# Side-chain recognition between a nanobody and a response regulator receiver protein

The target is a response regulator receiver protein from Thermodesulfobacteriota.

Target sequence: MAGHLLLIDDSAISRKMIKANLPPGDYTIAEAGGGREGLEQYQAHRADLVLLDLTMPDMDGFETLTRLKELDPEARVVIQSADVQESSREKAFALGAEDFLMKPPKADALRQLIESCV

Starting nanobody, numbered sequentially along the chain: EVQLQESGGGLVQAGGSLRLSCAASGRSISTYNMGWFRQAPGKEREFVAEIYAFSGYAYYADSVKGRFTISRDNAKNTVYLQMNSLKPEDTAVYYCAAKKRANSDWEYWGQGTQVTVSS

Backbone model:
Amino acid sequence: MAGHLLLIDDSAISRKMIKANLPPGDYTIAEAGGGREGLEQYQAHRADLVLLDLTMPDMDGFETLTRLKELDPEARVVIQSADVQESSREKAFALGAEDFLMKPPKADALRQLIESCV
Amino acid sequence: EVQLQESGGGLVQAGGSLRLSCAASGRSISTYNMGWFRQAPGKEREFVAEIYAFSGYAYYADSVKGRFTISRDNAKNTVYLQMNSLKPEDTAVYYCAAKKRANSDWEYWGQGTQVTVSS
């Protein structure tokens, strides 16, 4: 089984923690520190799953989500946030998010999510 | 494949409550979005409620919001619909459904359970 995961998050520590909790498997991981870079990487190599942080300084997560879905209506984008306020969840789902995951993600949740996408 | 079986339907007086269950077999539903639909005689099947796989976010049709609650128990591979303050217009066959992707059509369907609300 091969798959491609794209992590879009401005925190290198956060991306490192996510990678440390990923299940073993034959998939590739691309990383972006911001929404603009993330869009470029998605365009160059479409991901089977995008993990997208909501708060980023250059292009926020909601704008990034919107542009990803415009680029590829089939994009599977799971939003990550330390804060699960209802308004943020509602906005993400209205913009086409696949689902929502709390930060820091638990290894079991990541395993189930990866399994569902690849 | 996922096989879905609804239960808990029946006859209830207006203002009463019922809890529907949807037992899944074949695969775990933990990674599926789950939903409830209903179809009254002579009407098209309509959306009632959906619960997301990972977040547990629940979304409801306006006609049932505040009265119905969808929930899931992944350990029992089961989804529930708690129906309170029932009205005669809630009378319908209720169907459980599952899909793997938020943007996909509903893929798996149960056989349905009849709910009848008398005035």

All structures and outcomes here come from computation, and none from laboratory measurement.

1. The first candidate combines Y52R in CDR2 with S104G in CDR3. Binder Y52 lies against target F93 and D99, while S104 has no lasting contact. What the pair produces is tighter predicted binding, and it becomes the running best. R52 stays against F93 and hydrogen-bonds to the target backbone at A97 and E98, while G104 remains out of contact. Arginine's reach toward backbone carbonyls may explain the gain, although neither substitution is tested alone.

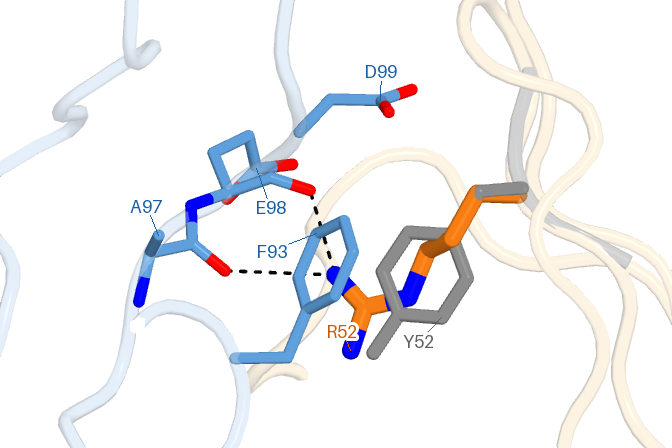
Position 52 in Y52R, with the old side chain gray, the new one orange, and target F93, A97, E98 and D99 blue. The close-ups each come from a single predicted structure, whose polar contacts are dashed; some don't hold up in repeat predictions, and the text doesn't count them.

2. R52W and Y57N alter CDR2 together. Binder R52 holds the contacts just described, and Y57 rests on the target helix at E86, R89, E90 and F93, hydrogen-bonding to E90. The predicted effect is a large loss in affinity, and the running best stands. No reliable bound arrangement emerges. Tryptophan may crowd position 52, or asparagine may cover too little of the helix.

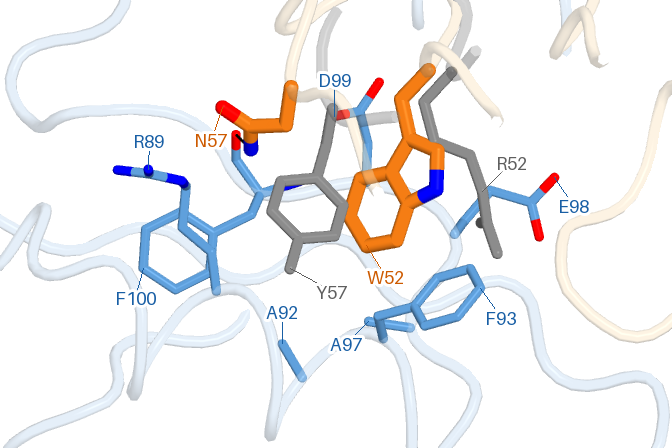
R52W and Y57N, with target R89, F93 and A97 through F100.

3. Next come S55P and Y59F, both in CDR2. Binder S55 hydrogen-bonds to target D99 through both backbone and side chain and touches target F100, while Y59 only grazes F93. In the model, the pair lowers affinity sharply and is set aside. The complex cannot be placed with confidence. Proline has neither a hydroxyl nor a backbone NH, which makes it the likelier cause.

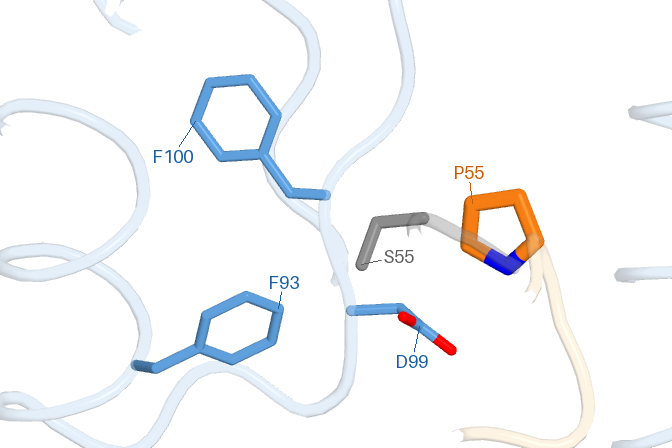
S55P beside target F93, D99 and F100.

4. This candidate pairs F54P in CDR2 with A102G in CDR3. Binder F54 lies against target D99, Q112 and L113, with a backbone hydrogen bond to D99; A102 touches target E98 and bonds to it through the backbone. For predicted binding, the pair is strongly detrimental and is dropped. P54 touches target A109, Q112 and L113 but loses D99, and G102 keeps only its hydrogen bond. Binder Y57 also replaces S55 against target F100. The lost backbone bond and the smaller side chains could both contribute.

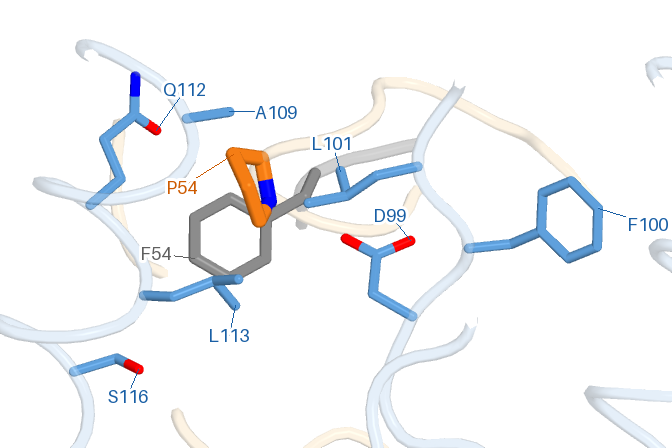
F54P among target D99, A109, Q112 and L113.

5. Y57F is combined with K100R in CDR3. Binder Y57 covers the target helix and hydrogen-bonds to E90, while binder K100 touches target S116 and bonds to its backbone. The candidate roughly matches the running best in predicted affinity and is not adopted. F57 retains R89, E90 and F93 without the hydrogen bond. R100 leaves S116 and only brushes target E98, and binder N103 gains a bond to the backbone of target G96. The substitutions may each be neutral, or their effects may cancel.

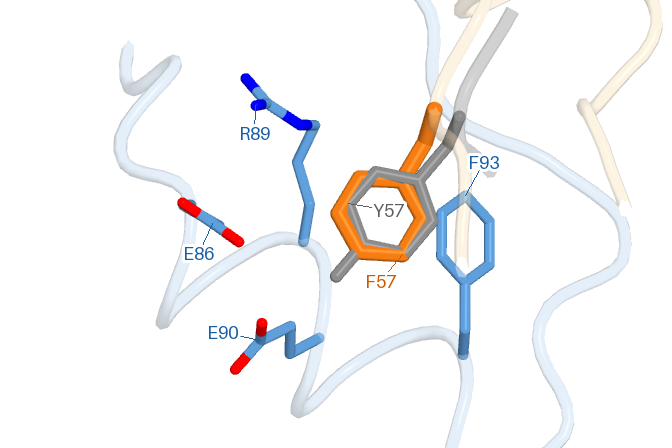
Y57F against target E86, R89, E90 and F93.

6. S55Y and K100H replace the binder serine bonded to target D99 and the lysine resting on target S116. The prediction is a much worse binder, leaving the running best unchanged. No dependable complex is modelled. A tyrosine ring probably cannot fit where serine approaches D99 so closely, although the histidine may share responsibility.

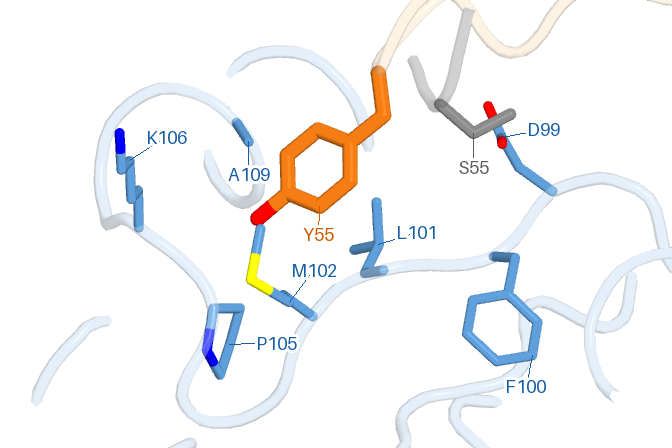
S55Y near target D99 through M102, P105, K106 and A109.

7. S55W is paired with N103H in CDR3. Binder S55 bonds to target D99, while N103 lightly touches target K69, P73 and E98. What these substitutions produce is far weaker predicted binding, and both are discarded. Again the nanobody finds no convincing placement. Since N103 makes so little contact, excess bulk at position 55 is the more plausible explanation.

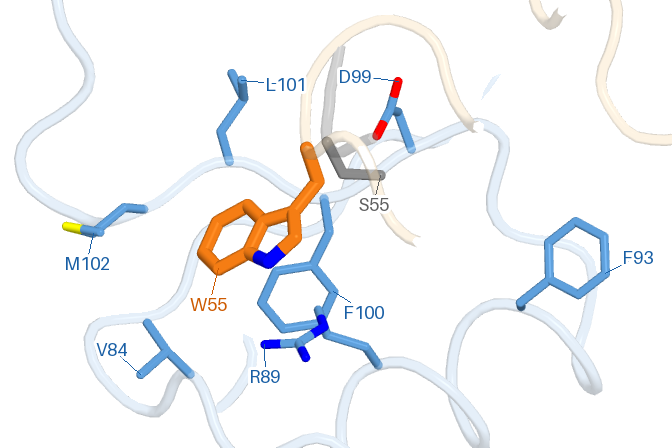
S55W near target V84, R89, F93 and D99 through M102.

8. R52L and Y59L place two leucines in CDR2. Binder R52 touches target F93 and bonds to the backbone of A97 and E98, while Y59 scarcely reaches F93. The expected result is a gain in affinity, and this becomes the running best. L52 gives up the hydrogen bonds and lies against target F93, D99 and F100. Binder L59 and A102 now meet F93, while Y57 shifts from F93 to target F100. Aliphatic side chains appear to fit well around these two exposed rings, but the gain belongs to the pair.

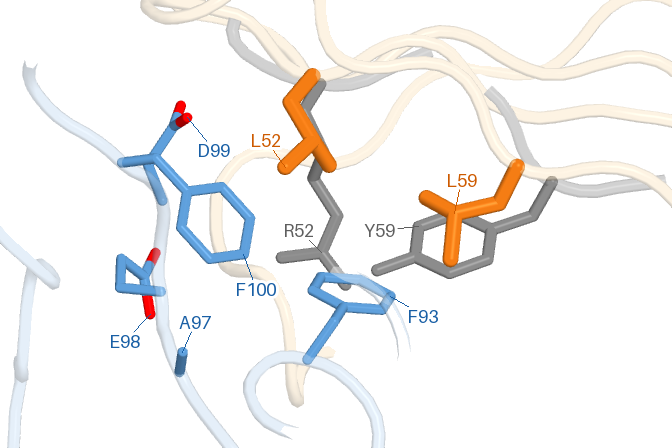
R52L and Y59L, with target F93 and A97 through F100.

9. A102I is made alone. Binder A102 touches target F93 and E98 and forms a backbone hydrogen bond to E98. The substitution lowers predicted affinity and is not kept. I102 makes the same contacts, so these do not explain the loss. A larger, β-branched side chain may strain the loop or crowd a space that a methyl group fills adequately.

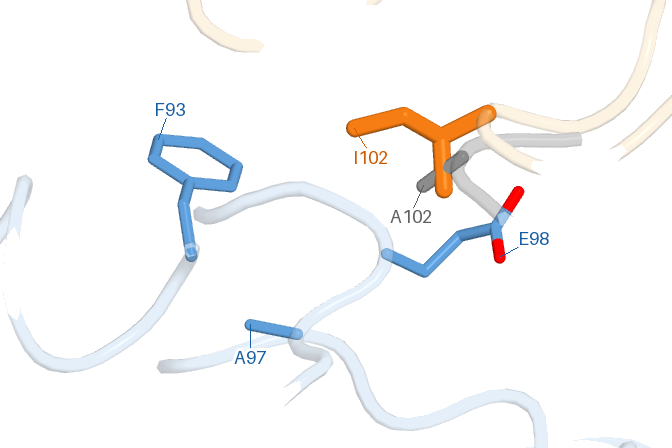
A102I beside target F93, A97 and E98.

10. L52F and S55T enlarge two CDR2 residues. Binder L52 lies on target F93, D99 and F100, and S55 bonds to D99. For modelled binding, the pair is severely detrimental, and the running best stands. No trustworthy complex results. Threonine preserves a hydroxyl, so its added methyl group, the ring at position 52, or both may disturb a close fit.

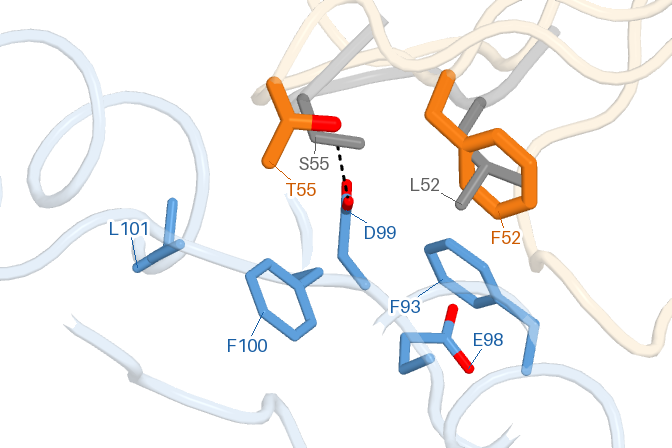
L52F and S55T, with target F93 and E98 through L101.

11. R101Y changes CDR3 alone. Binder R101 forms salt bridges with target E74 and E98, bonds to the E74 backbone, and lies against R76 and E98, close to the positive charges of target K69 and R76. The candidate falls far below the running best in predicted affinity and is rejected. Y101 touches R76 and bonds to the backbone of target S116, but both salt bridges vanish. Pairing with the glutamates evidently outweighs any repulsion from the neighboring positive charges.

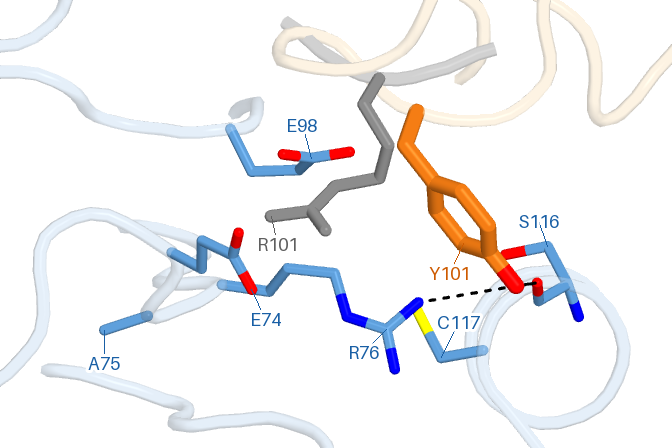
R101Y among target E74, R76, E98 and S116.

12. K100N replaces a binder lysine that, in the running best, only skims target E98 and S116. The model gives a much worse binder, so lysine stays. N100 has no persistent contact. Binder R101 trades its bond to the backbone of target E74 for a backbone hydrogen bond with R76 and moves away from K69, while L52 loses target F100. The lysine's own contacts hardly explain so large a loss; it may help position CDR3 or complement the acidic surface from a distance.

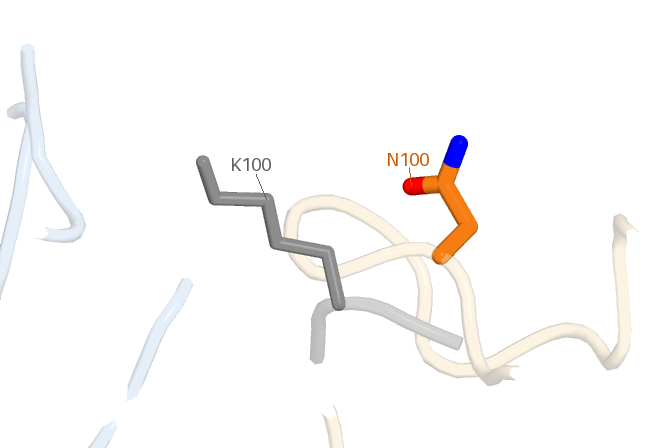
K100N, with the old binder laid onto the new pose and no target residue near enough to draw.

13. Y57F returns, now alone and in the design carrying both leucines. Binder Y57 hydrogen-bonds to target E86 and rests on E86, R89 and F100. What the substitution produces is tighter predicted binding, and it becomes the running best. F57 keeps those packing partners and adds target E90. The ring seems to matter more than the hydroxyl, whose removal may allow a closer fit. The tie in candidate 5 could reflect either K100R or the different neighboring residues.

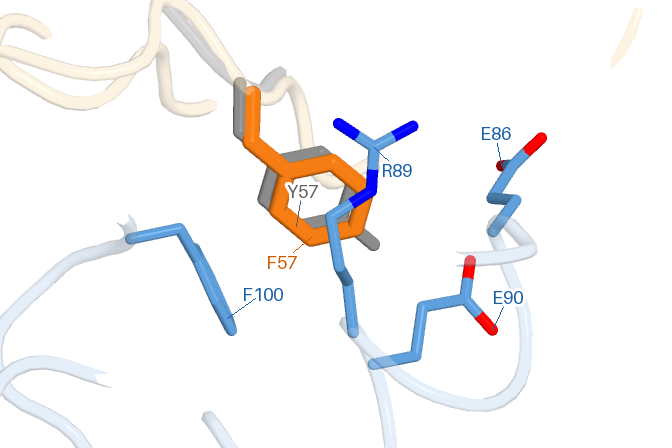
Y57F against target E86, R89, E90 and F100.

14. L52Y restores the starting tyrosine, together with K99R in CDR3. Binder L52 touches target F93, D99 and F100, while binder K99 makes no regular contact. The likely result is a loss in predicted affinity, and neither is kept. Y52 retains F93 and D99 but misses F100, and R99 remains out of contact. Binder F57 gains target F93 as L59 and A102 lose it, and N103 loses a bond to the backbone of target P73. Tyrosine may disrupt the packing around F93, though K99R cannot be excluded.

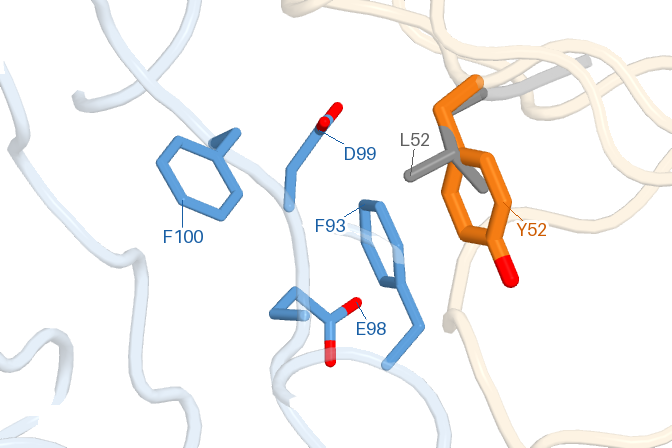
L52Y beside target F93, E98, D99 and F100.

15. F57W is combined with A102E. Binder F57 covers target E86, R89, E90 and F100, while A102 sits against F93 and E98. The pair greatly lowers modelled affinity and is dropped. W57 adds F93 and a hydrogen bond to E86, and E102 keeps alanine's contacts, but binder R101 no longer rests on target E98. A new negative charge beside E98 is a plausible cause, as is the bulk of tryptophan. Additional contacts do not guarantee a better fit.

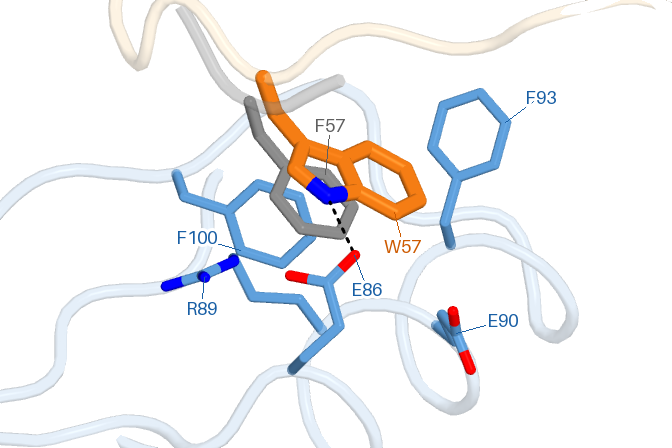
F57W against target E86, R89, E90, F93 and F100.

16. E50S and S55I both lie in CDR2. Binder E50 has only marginal contact with target F93, while S55 bonds to D99 and touches target F100. For predicted binding, the pair is highly detrimental and is not retained. The model settles on no credible arrangement. Isoleucine adds bulk and removes the hydroxyl, consistent with the other losses involving position 55, although E50S may contribute.

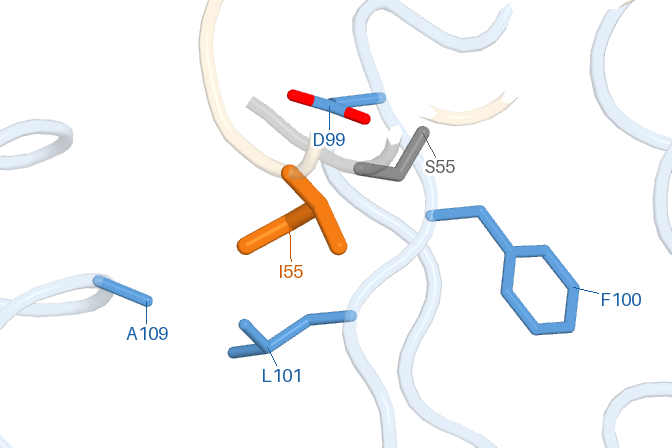
S55I near target D99, F100, L101 and A109.

17. F57D alone replaces the binder ring lying on target E86, R89, E90 and F100. The candidate trails the running best by a wide margin in predicted affinity, so phenylalanine stays. No bound structure is predicted with confidence. Aspartate offers little packing surface and would bring a negative charge near two glutamates, which R89 apparently cannot offset.

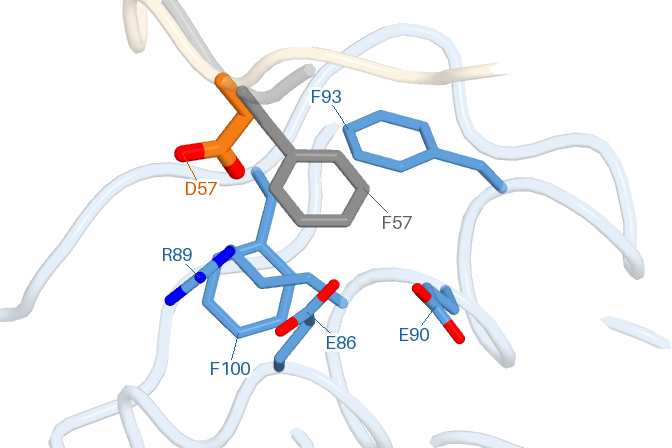
F57D beside target E86, R89, E90, F93 and F100.

18. F54Y is paired with R101H. Binder F54 touches target D99, Q112 and L113 and bonds to D99 through its backbone, while R101 bridges target E74 and E98. The prediction is a far worse binder, and the running best is unchanged. Y54 preserves its predecessor's contacts and adds a hydrogen bond to target S116. H101 bonds to target R76 and E98 but forms neither salt bridge. As with R101Y, losing the long, charged side chain is the likelier cause.

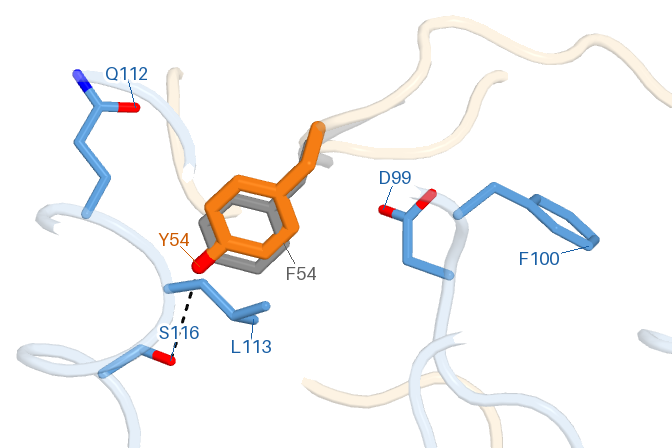
F54Y among target D99, F100, Q112, L113 and S116.

The best design overall is candidate 13, which differs from the start by Y52L, Y57F, Y59L and S104G. Its predicted binding is far better than that of the starting nanobody, and its modelled interface carries moderate confidence.

Final sequence: EVQLQESGGGLVQAGGSLRLSCAASGRSISTYNMGWFRQAPGKEREFVAEILAFSGFALYADSVKGRFTISRDNAKNTVYLQMNSLKPEDTAVYYCAAKKRANGDWEYWGQGTQVTVSS

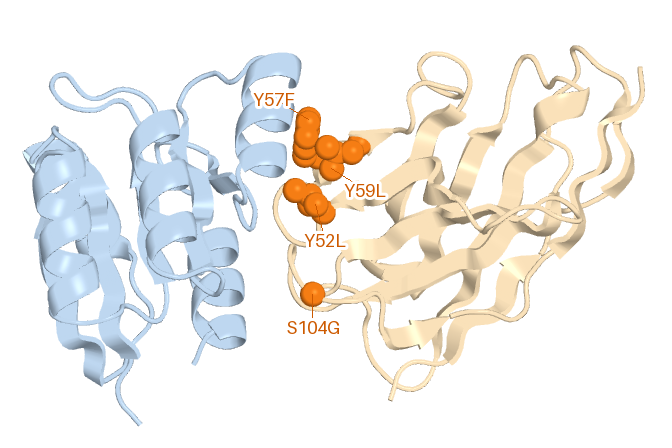
The whole final complex, with the target pale blue, the binder pale orange, and side chains that differ from the start as orange spheres.

Against this target, the predictions favor close nonpolar packing around target F93 and F100, supplied by binder L52, L59 and an F57 ring that also covers the E86–E90 helix. They favor retaining binder F54 against target Q112 and L113, with F54 and the small, polar S55 hydrogen-bonding to target D99. In CDR3, they favor R101 bridging target E74 and E98, a compact A102 whose backbone bonds to E98, and lysine at binder position 100. Binder N103 adds a bond to the backbone of target P73, and framework K65 a salt bridge to target E90.

Single substitutions argue against aspartate at binder position 57, asparagine at 100, tyrosine at 101 and isoleucine at 102. Paired substitutions suggest, less directly, avoiding aromatic rings at 52, proline at 54, any enlargement of S55, and an acidic side chain at 102.